Scientist: The target is the bacteriophage/plasmid primase P4 C-terminal domain-containing protein from Tumebacillus avium, possibly just one domain of it.

Target: MSVGKNQKGDVYLGNNSKKKNKKQRFQSPREKYWKDGQFSPRLLALDIMNNHLTVLYKNGSLYWYDKGVYKLGGEVHFKNVALRLLEDEFRKDRIEQAMYWVKHNSDYSMDMHDYDDHLINVANGLLNWKTGELLSHTKERLSTIQLPVTYDPAVYRIMKMQNVAA

Starting 84-residue minibinder: SIEEEKEKYKRFNRKLKPRFEKAIVLIDEVLDDKKGKGKKDKEKDKLKKALNSVAKQMKEDYKAEFGKDVSPDAFEPDFSELDN

The predicted pose of the binder on its target:
Amino acid sequence: MSVGKNQKGDVYLGNNSKKKNKKQRFQSPREKYWKDGQFSPRLLALDIMNNHLTVLYKNGSLYWYDKGVYKLGGEVHFKNVALRLLEDEFRKDRIEQAMYWVKHNSDYSMDMHDYDDHLINVANGLLNWKTGELLSHTKERLSTIQLPVTYDPAVYRIMKMQNVAA
Amino acid sequence: SIEEEKEKYKRFNRKLKPRFEKAIVLIDEVLDDKKGKGKKDKEKDKLKKALNSVAKQMKEDYKAEFGKDVSPDAFEPDFSELDN
Repeated sequence: MSVGKNQKGDVYLGNNSKKKNKKQRFQSPREKYWKDGQFSPRLLALDIMNNHLTVLYKNGSLYWYDKGVYKLGGEVHFKNVALRLLEDEFRKDRIEQAMYWVKHNSDYSMDMHDYDDHLINVANGLLNWKTGELLSHTKERLSTIQLPVTYDPAVYRIMKMQNVAA
Repeated sequence: SIEEEKEKYKRFNRKLKPRFEKAIVLIDEVLDDKKGKGKKDKEKDKLKKALNSVAKQMKEDYKAEFGKDVSPDAFEPDFSELDN
């Protein structure tokens, strides 16, 4: 791996060294994101997208899925991720190029699903307000609003939601 | 028609969700305030007033969309769950 030495003389490798299957050290940004001596925005973008779910909304905003909800601000969030992944190799143009790739390879959506059904997104799941059942969060529902509360069945009983239709 | 009923239901859901979300937040705030002590009379009155207001709005939304009143005790908060 790299030529660097650490605490006990162990090395973390990451230079121009060849790709040897037996290495168990961290790869440097140059080893991960360069191809034929040139920076590849695509390789960095793919690394980002392999670990994150994103949606490009019709107004150009990038959303990212986290803990049961699609959050706004994905472009800034992932620029910061890209900065950390590039370490000392960061440059604004490299980050911008990778982000262009991320945005245009994200799934595109005209609409979010916050109001199209009877589910309410809470911290511990998707509440079916018609039945009182709590379902697991799912990336398949484009939820952008999550209440910062843990659902308690008492809420459904207190409001007598079950009695709406006689 | 079937399509007209589906649209009424969707419009009602769009109105109902923010009402129910507000009720969840209000109830959670009261339950969170119970850590280590009971509710004060002023806090109980504030919650009952807010929940009754939300309940009134839900009933109005239902009538506006479906042209009829909800069942007599629907959307009537059960304060016994909060008083215990």

How does the binder sit?

Colleague: Its first helix lays Phe12, Leu16, Phe20, Ile24 and Ile27 across a mostly hydrophobic target surface that includes Ile120, Trp129, Val149 and Val155. Its second helix and trailing loop meet the target from Arg157 to Ala166. Residues numbered above 100 are always the target's. All structures and outcomes here are computed, not measured in a laboratory.

Scientist: What happens with isoleucine in place of Glu21 and asparagine in place of Asp28?

Colleague: Predicted affinity is higher, so this variant becomes the running best. Both swaps lie in the first helix. Ile21 keeps the contact with target Leu147, plausibly a better neighbour for a hydrocarbon than for an acid. Asp28 only grazed Val149, whereas Asn28, whose amide can donate hydrogen bonds, makes one to the Thr150 backbone. Either swap could be responsible.

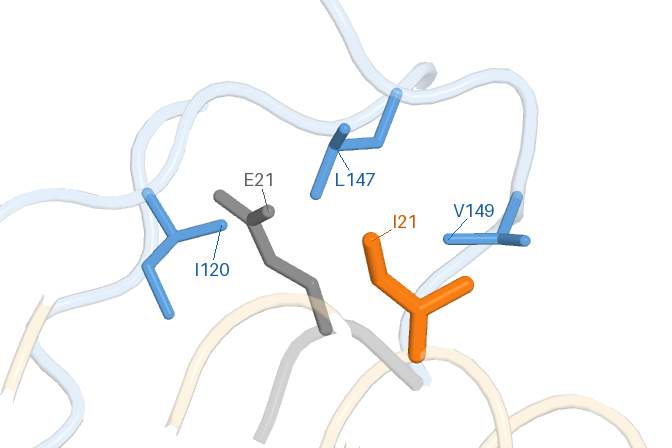
Isoleucine (orange) in place of Glu21 (gray), with target Ile120, Leu147 and Val149 (blue). The close-ups each come from a single predicted structure, whose polar contacts are dashed; the text follows the consensus of the predictions, so the two can differ.

Scientist: And leucine in place of Phe20, with methionine in place of Pro77?

Colleague: That is expected to reduce affinity sharply, and no reliable binding arrangement emerges. Phe20 rested against target Val155 and Met161, and Pro77, in the loop, against Met159. Leucine may underfill the ring's space, or the loop may miss proline's rigidity.

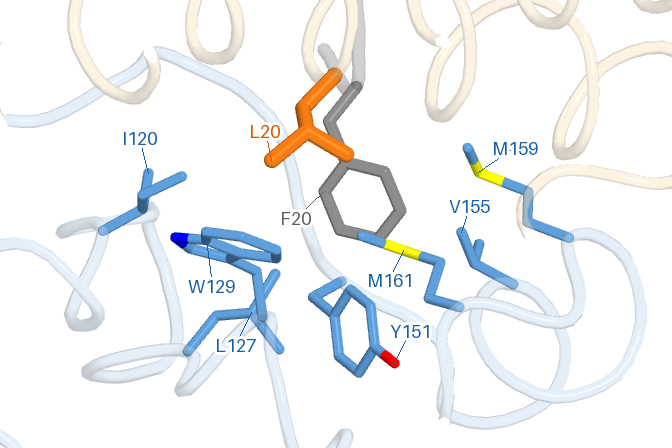
Leucine in place of Phe20, among target residues including Trp129, Val155 and Met161.

Scientist: What about lysine in place of Arg11 and valine in place of Asp32?

Colleague: This comes out far ahead in the prediction, and both swaps carry forward. Neither first-helix position holds a lasting target contact, before or after. Elsewhere, binder Val54 now meets Met159 and Phe79 meets Ile158, but the contacts don't reveal how the swaps help.

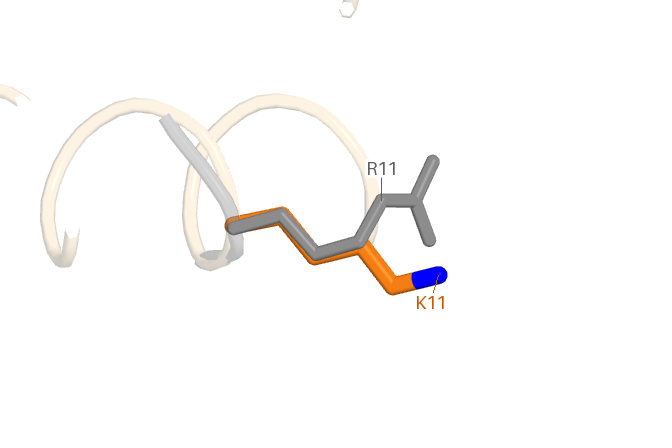
Lysine in place of Arg11, with the old binder overlaid on the new pose and no target residue near enough to draw.

Scientist: Suppose we have isoleucine in place of Ala23 and tyrosine in place of Val54?

Colleague: By the model, it is much less likely to bind, and its placement is uncertain. These small residues, one on each helix, both touched target Met159. Enlarging them probably crowds that methionine.

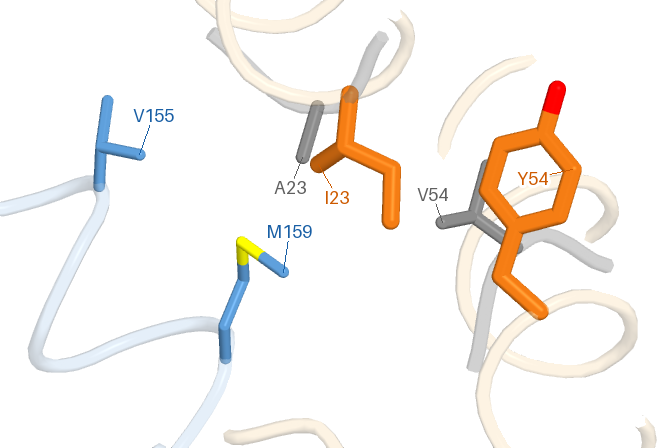
Isoleucine in place of Ala23 and tyrosine in place of Val54, near target Val155 and Met159.

Scientist: How about lysine in place of Glu7 and alanine in place of Glu76?

Colleague: Predicted affinity is much lower. Position 7, in the first helix, stays clear of the target, and loop residue 76 only brushes Ile158 and Lys160 either way. Yet the binder shifts, losing Leu16's contact with Met161 and Lys17's hydrogen bond to the Asp117 backbone. The local contacts don't explain that shift.

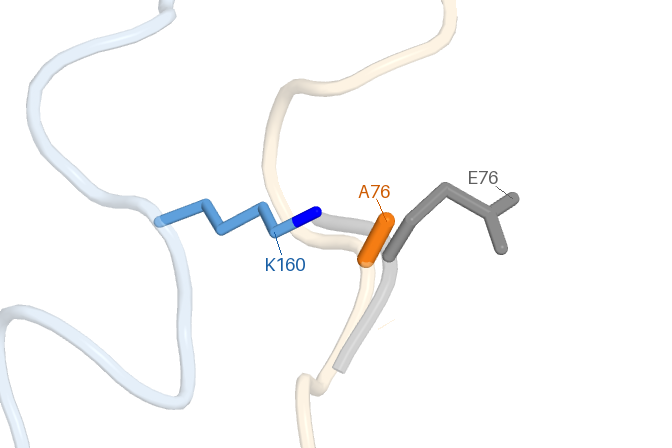
Alanine in place of Glu76, beside target Lys160.

Scientist: Asparagine in place of Lys17, leucine in place of Phe75 and proline in place of Glu81?

Colleague: Together they fall far behind in the prediction. Lys17's long chain lay against target Ile120 and Trp129 and bonded to the Asp117 backbone; the shorter asparagine hardly reaches the surface. In the loop, Pro81 gives up the salt bridge to Arg157. Leu75 trades Met161 for Met159 and gains backbone hydrogen bonds, apparently too little compensation.

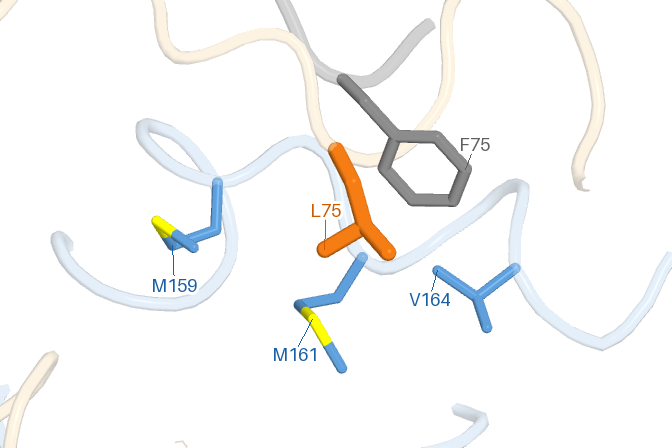
Leucine in place of Phe75, with target Met159, Met161 and Val164.

Scientist: What of methionine in place of Asn13 and lysine in place of Asn28?

Colleague: Expect a large drop in predicted affinity. Met13 touches target Trp129 as asparagine did, but Lys28 loses both the Val149 contact and the hydrogen bond to Thr150. That suggests a short amide fits better there, although Met13 may share the blame.

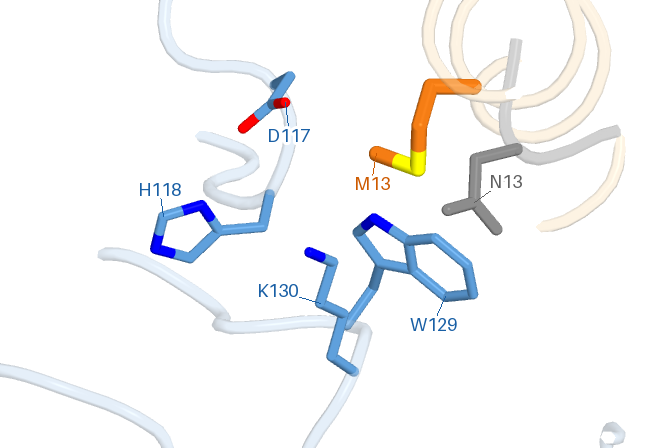
Methionine in place of Asn13, near target Asp117, His118, Trp129 and Lys130.

Scientist: Take glutamine in place of Tyr9, tryptophan in place of Ile21 and valine in place of Asp78.

Colleague: The model finds binding far less likely and settles on no dependable pose. Tyr9 touched target Ala166, Ile21 lay against Ile120 and Leu147, and Asp78 bonded backbone to backbone with Ile158. Tryptophan may be too bulky, or branched valine may distort the loop.

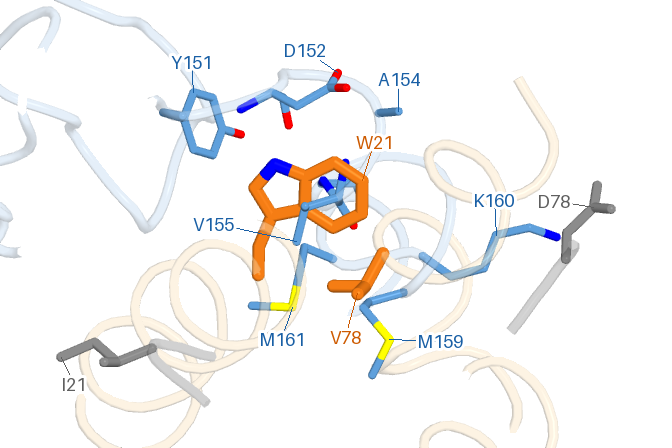
Valine in place of Asp78 and tryptophan in place of Ile21, overlaid on the earlier pose, with target residues including Tyr151, Met159 and Lys160.

Scientist: And valine in place of Ile24, with tyrosine in place of Leu82?

Colleague: Predicted affinity is lower. Val24 still touches target Tyr151, and Tyr82, in the loop, adds Ala154 to its Ile158 contact, while binder Leu31 loses Asp152. The smaller valine may fit less snugly, but the contacts give no clear cause.

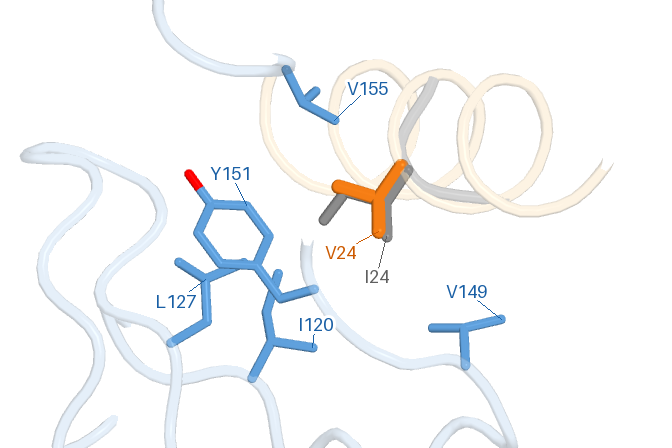
Valine in place of Ile24, among target residues including Val149, Tyr151 and Val155.

Scientist: What follows from tryptophan in place of Met58 and threonine in place of Asp73?

Colleague: They are expected to reduce affinity greatly, leaving no trustworthy pose. Met58, on the second helix, nestled against target Met159 and Met161, where a rigid ring may not fit. Asp73, in the loop, hydrogen-bonded to Asn163 and formed a salt bridge with Lys160, which neutral threonine cannot do.

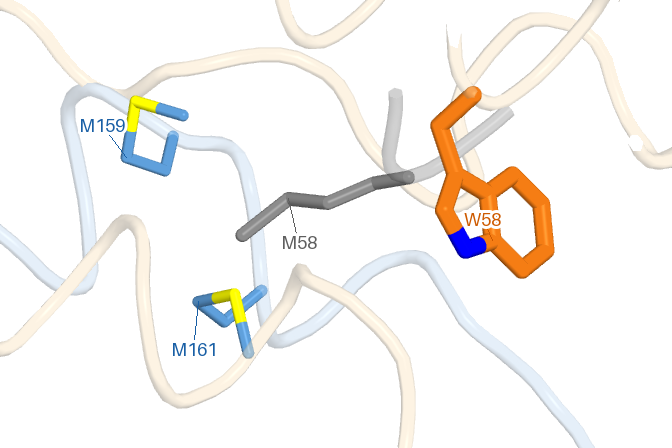
Tryptophan in place of Met58, overlaid on the earlier pose, with target Met159 and Met161.

Scientist: Consider lysine in place of Pro18, aspartate in place of Glu65 and lysine in place of Glu76.

Colleague: This is expected to enhance affinity, and becomes the running best. Helical positions 18 and 65 make no stable target contact in either form, though removing proline may steady the first helix. Where Glu76 only skimmed the target, Lys76 makes a hydrogen bond with Lys160 that involves the backbone, so this is no charge pairing. Binder Leu16 also reaches Val164, while Ala74 loses its contacts. No single swap can be credited.

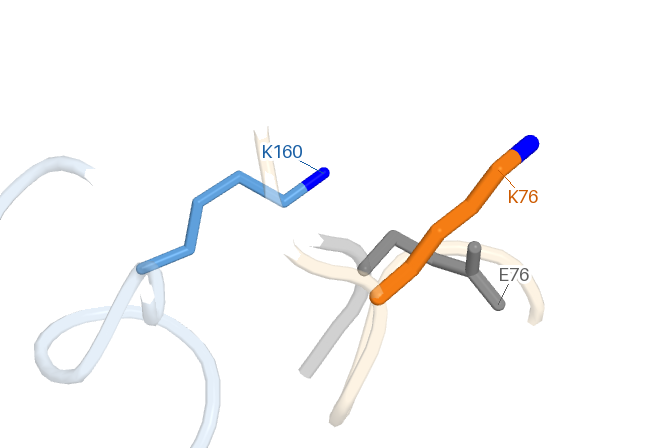
Lysine in place of Glu76, beside target Lys160.

Scientist: Glycine in place of Phe20 and serine in place of Asp78?

Colleague: That lands far behind in the prediction, without a convincing pose. Phe20 sat among target Trp129, Val155, Tyr156 and Met161; glycine would leave a cavity and loosen the helix. Serine could keep Asp78's backbone bond to Ile158, but removes an acid beside Lys160.

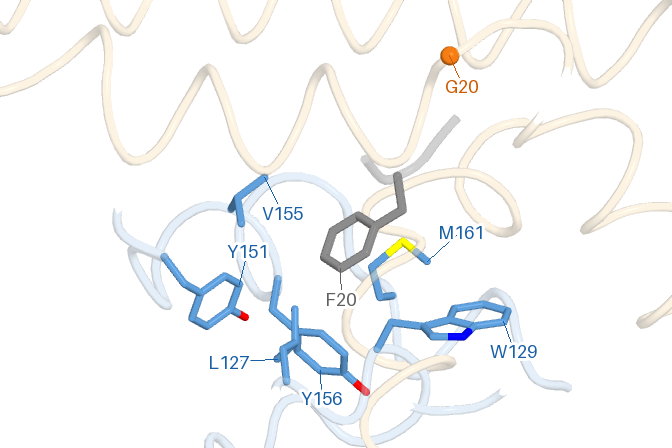
Glycine in place of Phe20, overlaid on the earlier pose, with target residues including Trp129, Val155, Tyr156 and Met161.

Scientist: How does tryptophan in place of Phe79 fare, alongside tyrosine in place of Glu81?

Colleague: Predicted affinity falls steeply, and the model cannot place the binder reliably. Phe79 leaned on target Ile158, where a larger ring may crowd the loop. Glu81 touched Ala154 and paired with Arg157, and tyrosine lacks the charge for that salt bridge.

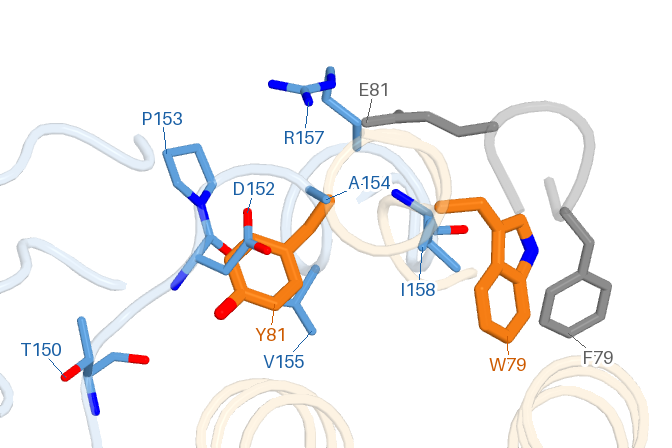
Tyrosine in place of Glu81 and tryptophan in place of Phe79, overlaid on the earlier pose, with target residues including Ala154, Arg157 and Ile158.

Scientist: What about leucine in place of Asn13, tyrosine in place of Ala55 and methionine in place of Asp78?

Colleague: Binding is much less likely, by the model, with no well-defined complex. Asn13 touched target Trp129, and Ala55, on the second helix, just reached Met159, perhaps leaving little room for tyrosine. Asp78's charge beside Lys160 disappears again, though that swap never occurs alone.

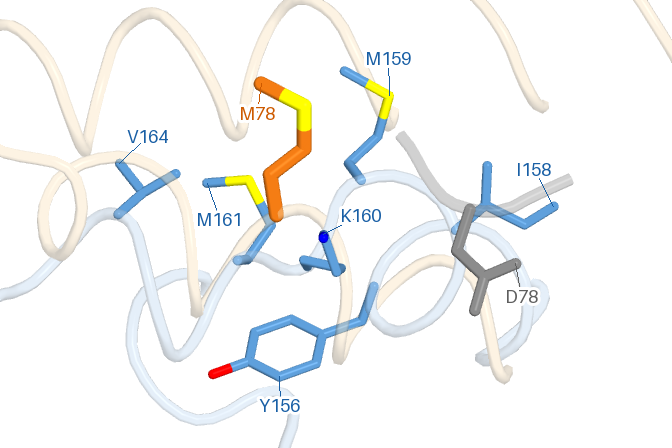
Methionine in place of Asp78, overlaid on the earlier pose, with target residues including Ile158 and Lys160.

Scientist: And glutamate in place of Ala55, arginine in place of Lys76 and isoleucine in place of Leu82?

Colleague: Predicted affinity is far lower, and the pose is unresolved. Glutamate brings bulk and charge near hydrophobic target Met159, so position 55 may need to stay small. The conservative loop swaps could also disturb Lys76's bond to Lys160 or Leu82's fit against Ile158.

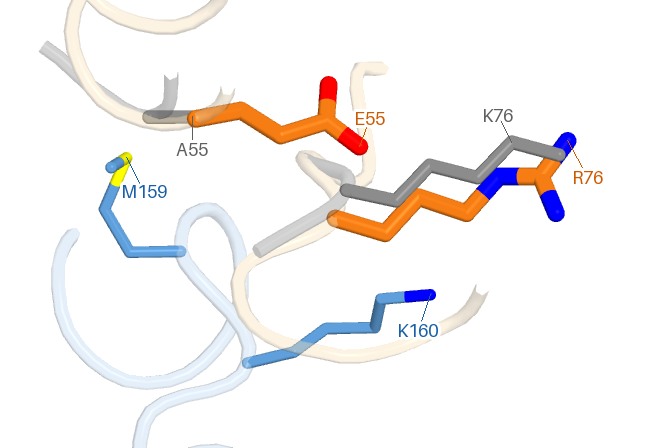
Arginine in place of Lys76 and glutamate in place of Ala55, overlaid on the earlier pose, with target Met159 and Lys160.

Scientist: Which design is best overall?

Colleague: The one carrying Lys11, Lys18, Ile21, Asn28, Val32, Asp65 and Lys76. It comes out far ahead of the start in the prediction, with a confidently modelled interface.

Its sequence: SIEEEKEKYKKFNRKLKKRFIKAIVLINEVLVDKKGKGKKDKEKDKLKKALNSVAKQMKEDYKADFGKDVSPDAFKPDFSELDN

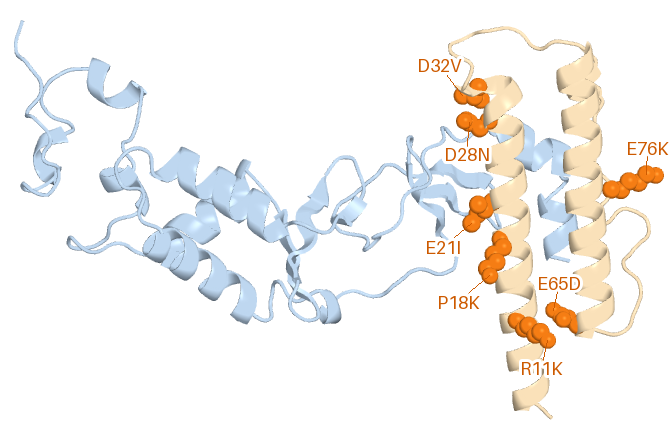
The final complex, with the target pale blue, the binder pale orange and side chains that differ from the start as orange spheres.

Scientist: So what does this target want from a binder?

Colleague: The predictions favor a hydrophobic helix face, with aromatic Phe20 amid aliphatic Leu16, Ile21, Ile24 and Ile27. At its edges, they favor long Lys17 and the Asn28 amide, both bonding to target backbone. Around target Met159, they favor small Ala23, Val54 and Ala55, plus flexible Met58. In the loop, they favor Phe79 and Leu82 against target Ile158, Lys76 and Asp78 beside Lys160, and acidic Glu81 opposite Arg157.

They disfavor shrinking Phe20, crowding Met159 and removing the acids at binder positions 78 and 81. Since the swaps always come in groups, each preference is an inference.